The target is a Bola-like protein from an unclassified Coemansia.

Target sequence: MSSLPDDIKLKAEAEFPGCQVFLDDISGGCGAMYRVTLVWDGFEGMNRLKKHQRVNAAFKAEIAKMHAFEQKTFTKAQYEEELAKTATNPEETQ

Starting nanobody, numbered sequentially along the chain: QVQLQESGGGLVQPGGSLRLSCAASGTGASVDNMGWYRQAPGKERELVASIMSEDWIVYAESVEGRFTISRDNVKNTLYLQMNSLKPEDTAMYYCRDILRDSWGQGTQVTVSS

A model of the two together, with the target as the first chain:
């Protein structure tokens, strides 16, 4: 029996060869709500709509088992730029 | 929610070493996509090192060759080995869970003769 995170990882390896995939359980531990972050250079040249459609198609069976699904998609270069940015200053958020 | 606790900071002489630790806890805690950042007084917070996988580690140019990021997935702990410390490494060091955009409270590193 496979878990939903394991199934997503397997699908990501098959559908996005050479990607890095990161999963975040956004339900606070209750399960069935995930954010998937995909870093894959095959996204180069795709607009936001095409990336969302490609990801949704790849994980169709897995998304059907979820109450919520969020996605973030990057090329490797885009992700490394995001690492250098401190998009949220903890001392400034309330 | 994930909580992050840094430790290992302190006062050290130039050329010395320190090892920082960041323990991750809480529901869904992991150290899969983590980073160390630092902020000196009057400066913006900057990336020091991050680890996305064993084959994908990024270092700031100013620390490359001197600092090593690592992790222990059993203990859910991120480490920063800091060697050949210089006065310009003086800063508050923060652990960040990049995936969840969560920050620890920081540990002070002071390098002074």
């Amino acid at each position: 029996m496979s878990s939903l995170p394991d199934d997503i990882k397997l699908k990501a390896e098959a559908e996005f060869p050479g990607c890095q995939v990161f999963l975040d359980d956004i339900s606070g531990g209750c399960g069935a709500m995930y954010r998937v972050t995909l870093v894959w250079d095959g996204f180069e040249g795709m607009n936001r709509l095409k990336k969302h459609q490609r990801v949704n198609a790849a994980f169709k069976a897995e998304i059907a088992k979820m109450h919520a699904f969020e996605q973030k998609t990057f090329t490797k270069a885009q992700y490394e730029e995001e690492l250098a940015k401190t998009a949220t200053n903890p001392e400034e958020t309330q | 929610q994930v909580q992050l606790q840094e430790s290992g900071g302190g006062l050290v002489q130039p050329g010395g070493s320190l090892r920082l630790s960041c323990a991750a806890s809480g529901t869904g805690a992991s150290v899969d996509n983590m980073g160390w950042y630092r902020q000196a007084p009057g400066k913006e917070r900057e990336l020091v090192a991050s680890i996305m996988s064993e084959d994908w580690i990024v270092y700031a140019e100013s620390v490359e060759g001197r600092f090593t990021i690592s992790r222990d997935n059993v203990k859910n702990t991120l480490y920063l080995q800091m060697n050949s410390l210089k006065p310009e490494d003086t800063a508050m060091y923060y652990c960040r869970d990049i995936l969840r955009d969560s920050w620890g409270q920081g540990t002070q590193v002071t390098v002074s003769s």

Every structure and binding effect here is a computer prediction, not a measurement.

The first candidate changes the nanobody's tryptophan 56 to lysine and leucine 99 to threonine. Trp56, in CDR2, lies against the target's Gln20, Val39, Lys76, Tyr79 and Glu80, hydrogen bonding to the last. Leu99, in CDR3, rests on the target's Phe22 and Asp24. The prediction is a far worse binder, with no reliable docked arrangement. A flexible lysine probably cannot cover the surface that the broad ring does.

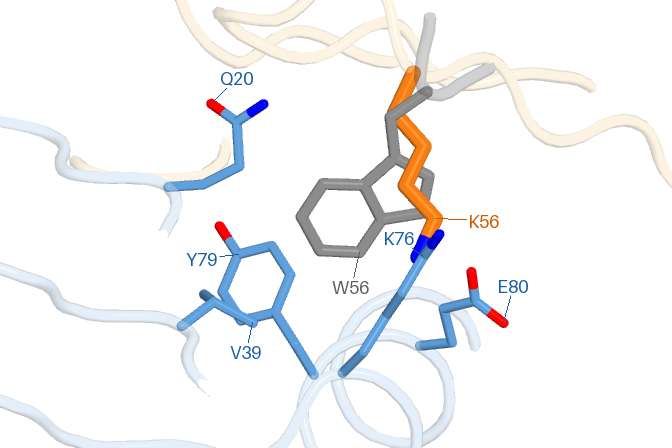
Tryptophan 56 to lysine, overlaid on the template's pose near target Gln20, Val39, Lys76, Tyr79 and Glu80, with old side chains gray, new ones orange and target residues blue. Only one of the repeated predictions is pictured each time, with dashes for its possible hydrogen bonds; the description keeps to bonds found in a majority of the models.

Next, aspartate 32 goes to lysine and leucine 99 to valine. Asp32, in CDR1, only grazes the target's Phe22, which Leu99 also contacts. The model puts this a step behind the template. Valine keeps leucine's partners, but Lys32 lands near the target's Lys9, so charge repulsion may be the cost.

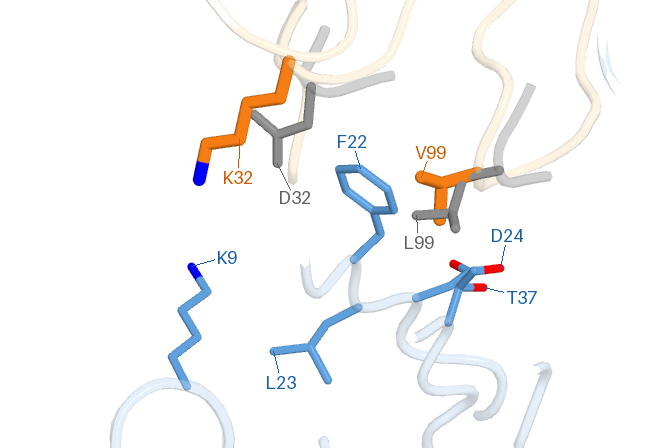
Leucine 99 to valine and aspartate 32 to lysine, with target Lys9, Phe22 and Asp24.

Serine 50 to threonine comes with leucine 99 to threonine. Ser50, in CDR2, just brushes the target's Leu83, while Leu99 meets its Phe22 and Asp24. The pair improves predicted binding and becomes the template. Thr50 settles against Leu83, plausibly through its extra methyl group. Thr99 keeps both partners, and its partly polar character may suit a spot between a ring and an acid.

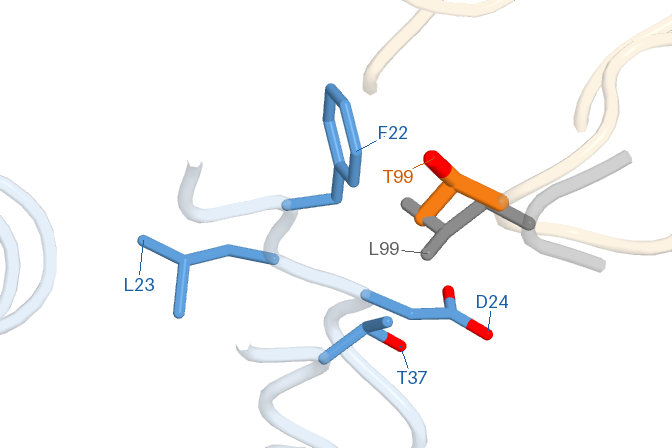
Leucine 99 to threonine beside target Phe22 and Asp24.

In CDR3, isoleucine 98 changes to glycine and threonine 99 to asparagine. Ile98 sits on the target's Leu83, and Thr99 on its Phe22 and Asp24. The computed result is a large loss. Gly98 makes no lasting contact and Asn99 only skims the target, although the nanobody's Tyr37 and Arg96 gain contacts elsewhere. Glycine likely leaves a gap and loosens the loop.

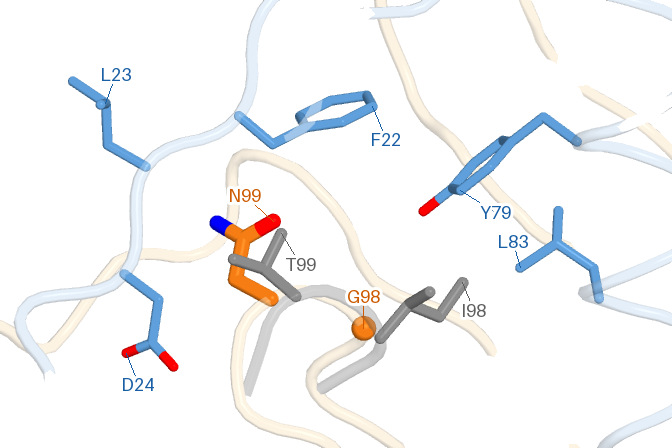
Isoleucine 98 to glycine and threonine 99 to asparagine, with target Phe22, Asp24 and Leu83.

The following candidate takes valine 58 to arginine and arginine 96 to lysine. Val58, in CDR2, leans on the target's Glu80, and Arg96, in CDR3, hardly reaches its Leu83. Predicted binding is about the same, so the template stays. Arg58 forms a salt bridge with Glu80 but also approaches the target's positive Lys76, and the two effects may cancel. Lys96 finds no stable partner.

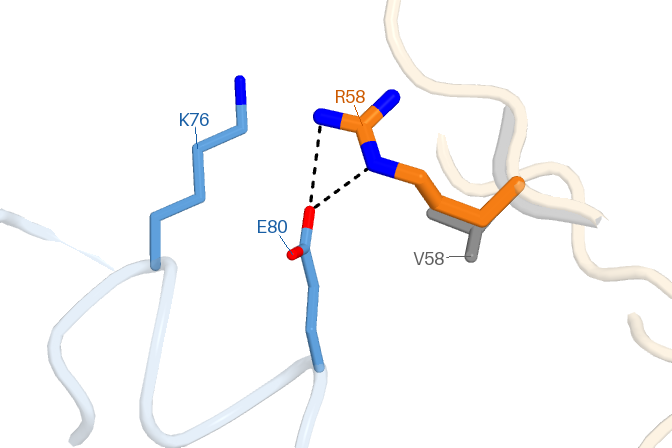
Valine 58 to arginine near target Lys76 and Glu80.

Aspartate 32 to proline is paired with valine 58 to alanine. The old residues touch the target at Phe22, faintly, and at Glu80. Against the template, this is a large predicted regression. Neither replacement holds a contact. Alanine seems too short for Glu80, and proline may distort CDR1.

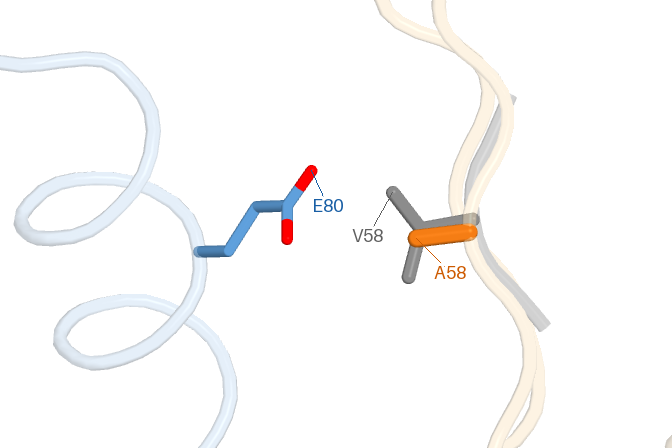
Valine 58 to alanine beside target Glu80.

Valine 58 to alanine returns, now with arginine 96 to threonine, altering the side chains by the target's Glu80 and Leu83. The mutations weaken modelled binding. Both new residues fall out of contact, and the nanobody's Met52 slips off Leu83. Both alanine candidates do worse, which suggests that position 58 needs some reach.

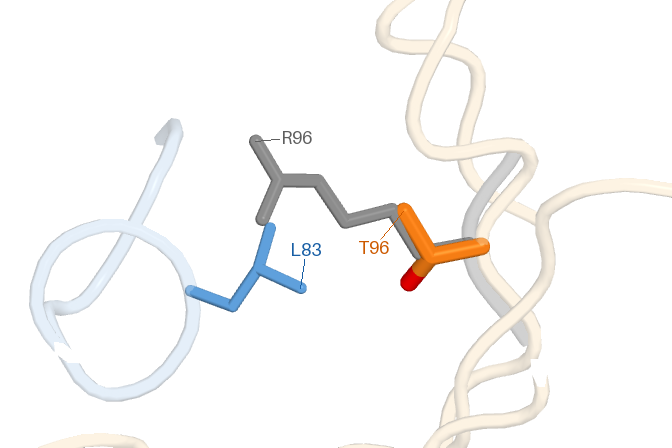
Arginine 96 to threonine near target Leu83.

Now aspartate 32 goes to proline and arginine 100 to histidine. Asp32 sits at the edge of the target's Phe22. Arg100, in CDR3, lies against the target's Asp24 and hydrogen bonds to its Leu23 backbone. The effect on the computed complex is a large loss. His100 keeps Asp24 but not the hydrogen bond, Pro32 makes no lasting contact, and the nanobody's Thr99 leaves Phe22. Proline 32 is common to two poor results, so it is a suspect.

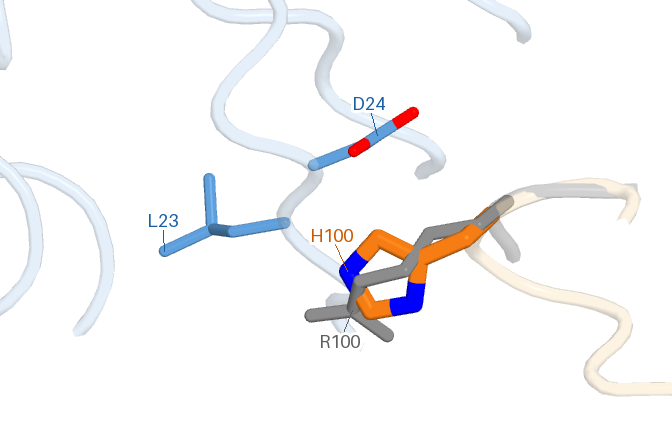
Arginine 100 to histidine with target Leu23 and Asp24.

Another candidate changes threonine 99 to tyrosine and arginine 100 to isoleucine. Together the old residues cover the target's strand from Phe22 to Asp24. This is expected to be a far worse binder, and the model cannot place it convincingly. Tyrosine may crowd the strand, while isoleucine offers an acidic neighbor nothing polar.

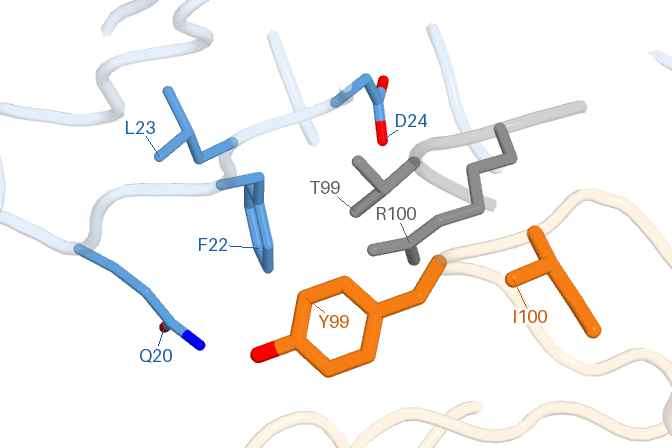
Threonine 99 to tyrosine and arginine 100 to isoleucine, with target Phe22, Leu23 and Asp24.

In CDR2, serine 53 becomes asparagine and tryptophan 56 becomes serine. Ser53 grazes the target's Gln20, while Trp56 spans from that strand to the helix bearing Tyr79 and Glu80. The prediction falls far below the template, with no trustworthy binding geometry. Tiny serine would presumably leave most of tryptophan's footprint bare.

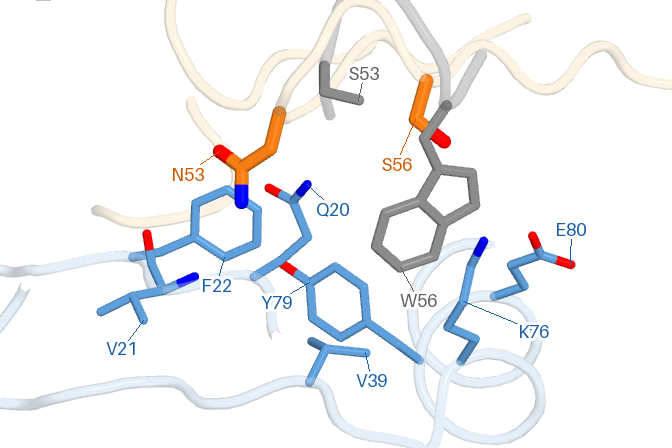
Tryptophan 56 to serine and serine 53 to asparagine, overlaid on the template's pose by target Gln20, Tyr79 and Glu80.

Isoleucine 98 to glutamine arrives with arginine 100 to asparagine. Ile98 rests on the target's Leu83, and Arg100 engages its Leu23 backbone and Asp24. The pair improves predicted binding and is carried forward as the template. Gln98 still lies against Leu83, so a polar side chain of sufficient length can apparently serve here. Yet Asn100 only brushes Asp24, and the nanobody's Thr50 loses its hold on Leu83. The contacts do not explain this gain.

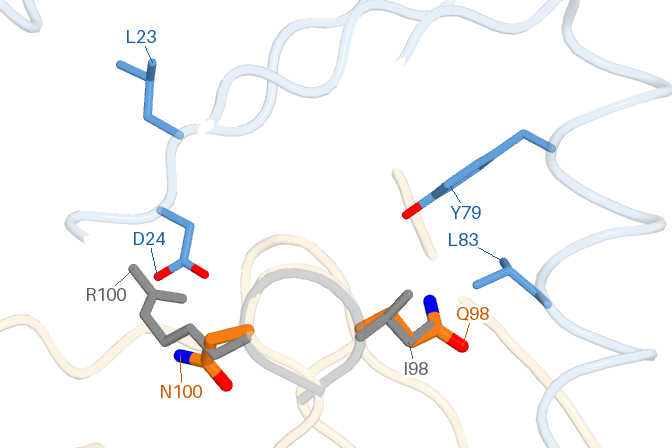
Isoleucine 98 to glutamine and arginine 100 to asparagine, with target Leu23, Asp24 and Leu83.

Next come methionine 52 to leucine and asparagine 100 to arginine. Met52, in CDR2, nestles among the target's Phe22, Tyr79 and Leu83, while Asn100 has only its light touch on Asp24. The model sees little difference, and the template is kept. Leu52 preserves all three hydrophobic contacts and adds a backbone hydrogen bond to the target's Gln20. Arg100 regains the Leu23 bond and forms a salt bridge with Asp24. These polar additions may only repay the cost of displacing water.

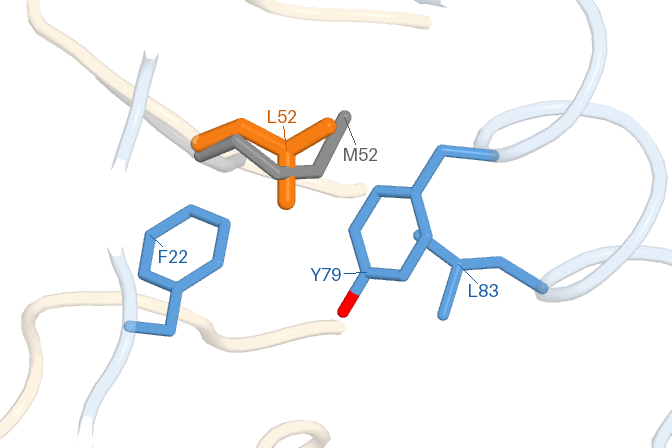
Methionine 52 to leucine among target Phe22, Tyr79 and Leu83.

In CDR1, aspartate 32 changes to glutamate and asparagine 33 to aspartate. Asp32 skims the target's Phe22, whereas Asn33 sits against it and hydrogen bonds to the target's Tyr79. The predicted binder is far worse and has no dependable docking. Asp33 keeps asparagine's shape, but its charge is probably unwelcome beside these aromatic rings.

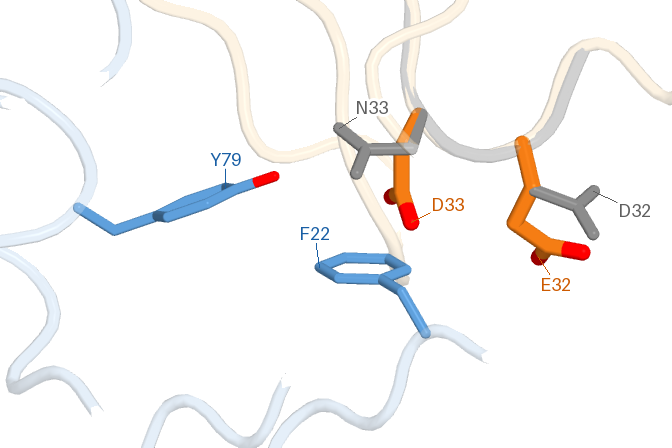
Aspartate 32 to glutamate and asparagine 33 to aspartate, overlaid on the template's pose by target Phe22 and Tyr79.

Asparagine 33 to histidine is combined with methionine 52 to proline. Both old residues contact the target's Phe22 and Tyr79, and Met52 also reaches Leu83. The computed result is a steep drop from the template, leaving the complex unresolved. Histidine may be too bulky, and proline may both bend CDR2 and underfill the hydrophobic patch.

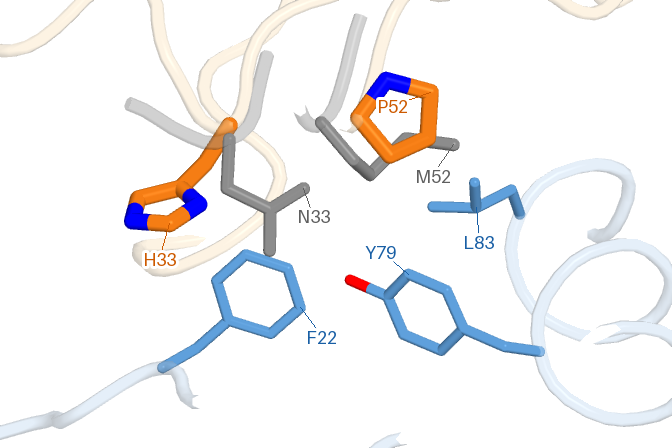
Asparagine 33 to histidine and methionine 52 to proline, with target Phe22, Tyr79 and Leu83.

Tryptophan 56 goes to phenylalanine and threonine 99 to leucine. Trp56 has its broad footprint, including the hydrogen bond to the target's Glu80, and Thr99 lies on the target's Phe22 and Asp24. The pair greatly weakens predicted binding, and no credible placement emerges. Because the starting nanobody docks with Leu99, phenylalanine is the likelier cause: it is smaller than tryptophan and cannot donate that hydrogen bond.

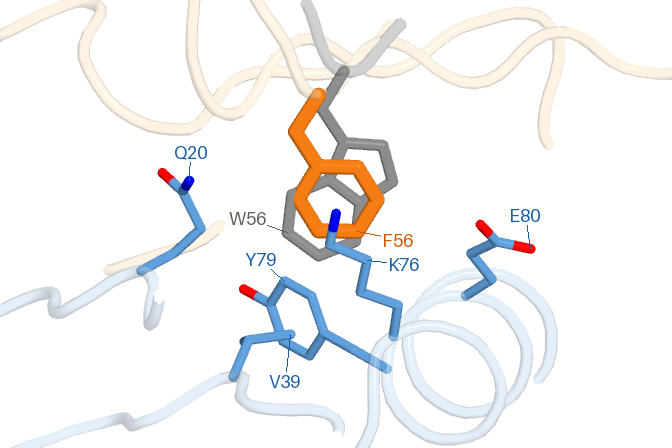
Tryptophan 56 to phenylalanine near target Gln20, Val39, Lys76, Tyr79 and Glu80.

Threonine 99 to tyrosine is tried with aspartate 101 to leucine. Thr99 meets the target's Phe22 and Asp24, while Asp101, also in CDR3, has no regular partner there. The modelled consequence is a large loss. Even so, Tyr99 keeps both contacts and adds the target's Leu23 and a backbone hydrogen bond to its Arg35. The nanobody's Tyr37, Arg45 and Thr50 gain contacts too, while Leu101 stays clear of the target. These contacts leave the loss unexplained, though the aspartate may help shape the loop.

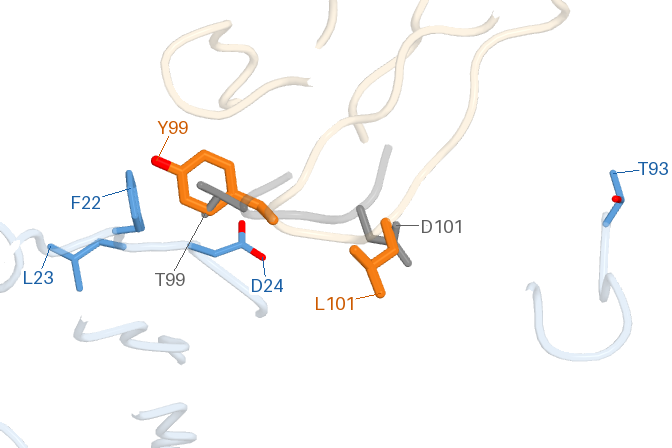
Threonine 99 to tyrosine and aspartate 101 to leucine, with target Phe22, Leu23 and Asp24.

Asparagine 33 to glutamate accompanies threonine 99 to lysine. Both old residues touch the target's Phe22, with Asn33 also bonding to Tyr79 and Thr99 meeting Asp24. The prediction is a far worse binder with no settled position on the target. Lysine could in principle pair with Asp24, but two long, charged side chains probably fit poorly around Phe22.

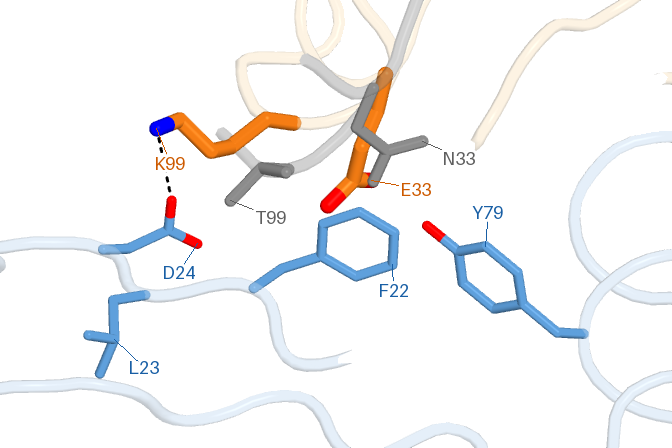
Asparagine 33 to glutamate and threonine 99 to lysine, with target Phe22, Asp24 and Tyr79.

The best design overall carries serine 50 to threonine, isoleucine 98 to glutamine, leucine 99 to threonine and arginine 100 to asparagine. It is predicted to bind better than the starting nanobody, with moderate confidence in its interface.

Final sequence: QVQLQESGGGLVQPGGSLRLSCAASGTGASVDNMGWYRQAPGKERELVATIMSEDWIVYAESVEGRFTISRDNVKNTLYLQMNSLKPEDTAMYYCRDQTNDSWGQGTQVTVSS

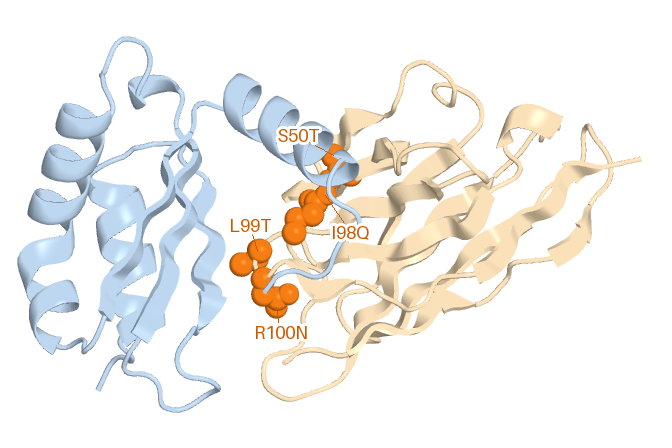
The final complex, with the target pale blue, the nanobody pale orange and the mutated side chains as orange spheres.

The predictions favor a nanobody that covers the target's Phe22, Tyr79 and Leu83 and reaches across to Glu80. Mutations were always tested in pairs, so single-position preferences remain inferences. On the nanobody, they point to tryptophan at 56 for its breadth and hydrogen bond, neutral asparagine at 33, and a hydrophobic methionine or leucine at 52. Position 58 appears to need enough length to meet the target's Glu80, and 98 enough to meet its Leu83. A compact threonine suits 99, while 100 accepts asparagine or arginine. The framework's Tyr37 and Leu47, along with Arg96, support the interface along the target's helix.

The predictions disfavor replacing the nanobody's Trp56, acids at 33, prolines at 32 or 52, very small residues at 58 or 98, tyrosine at 99, and a positive charge near the target's Lys9. Extra contacts and salt bridges are not enough by themselves to improve predicted binding.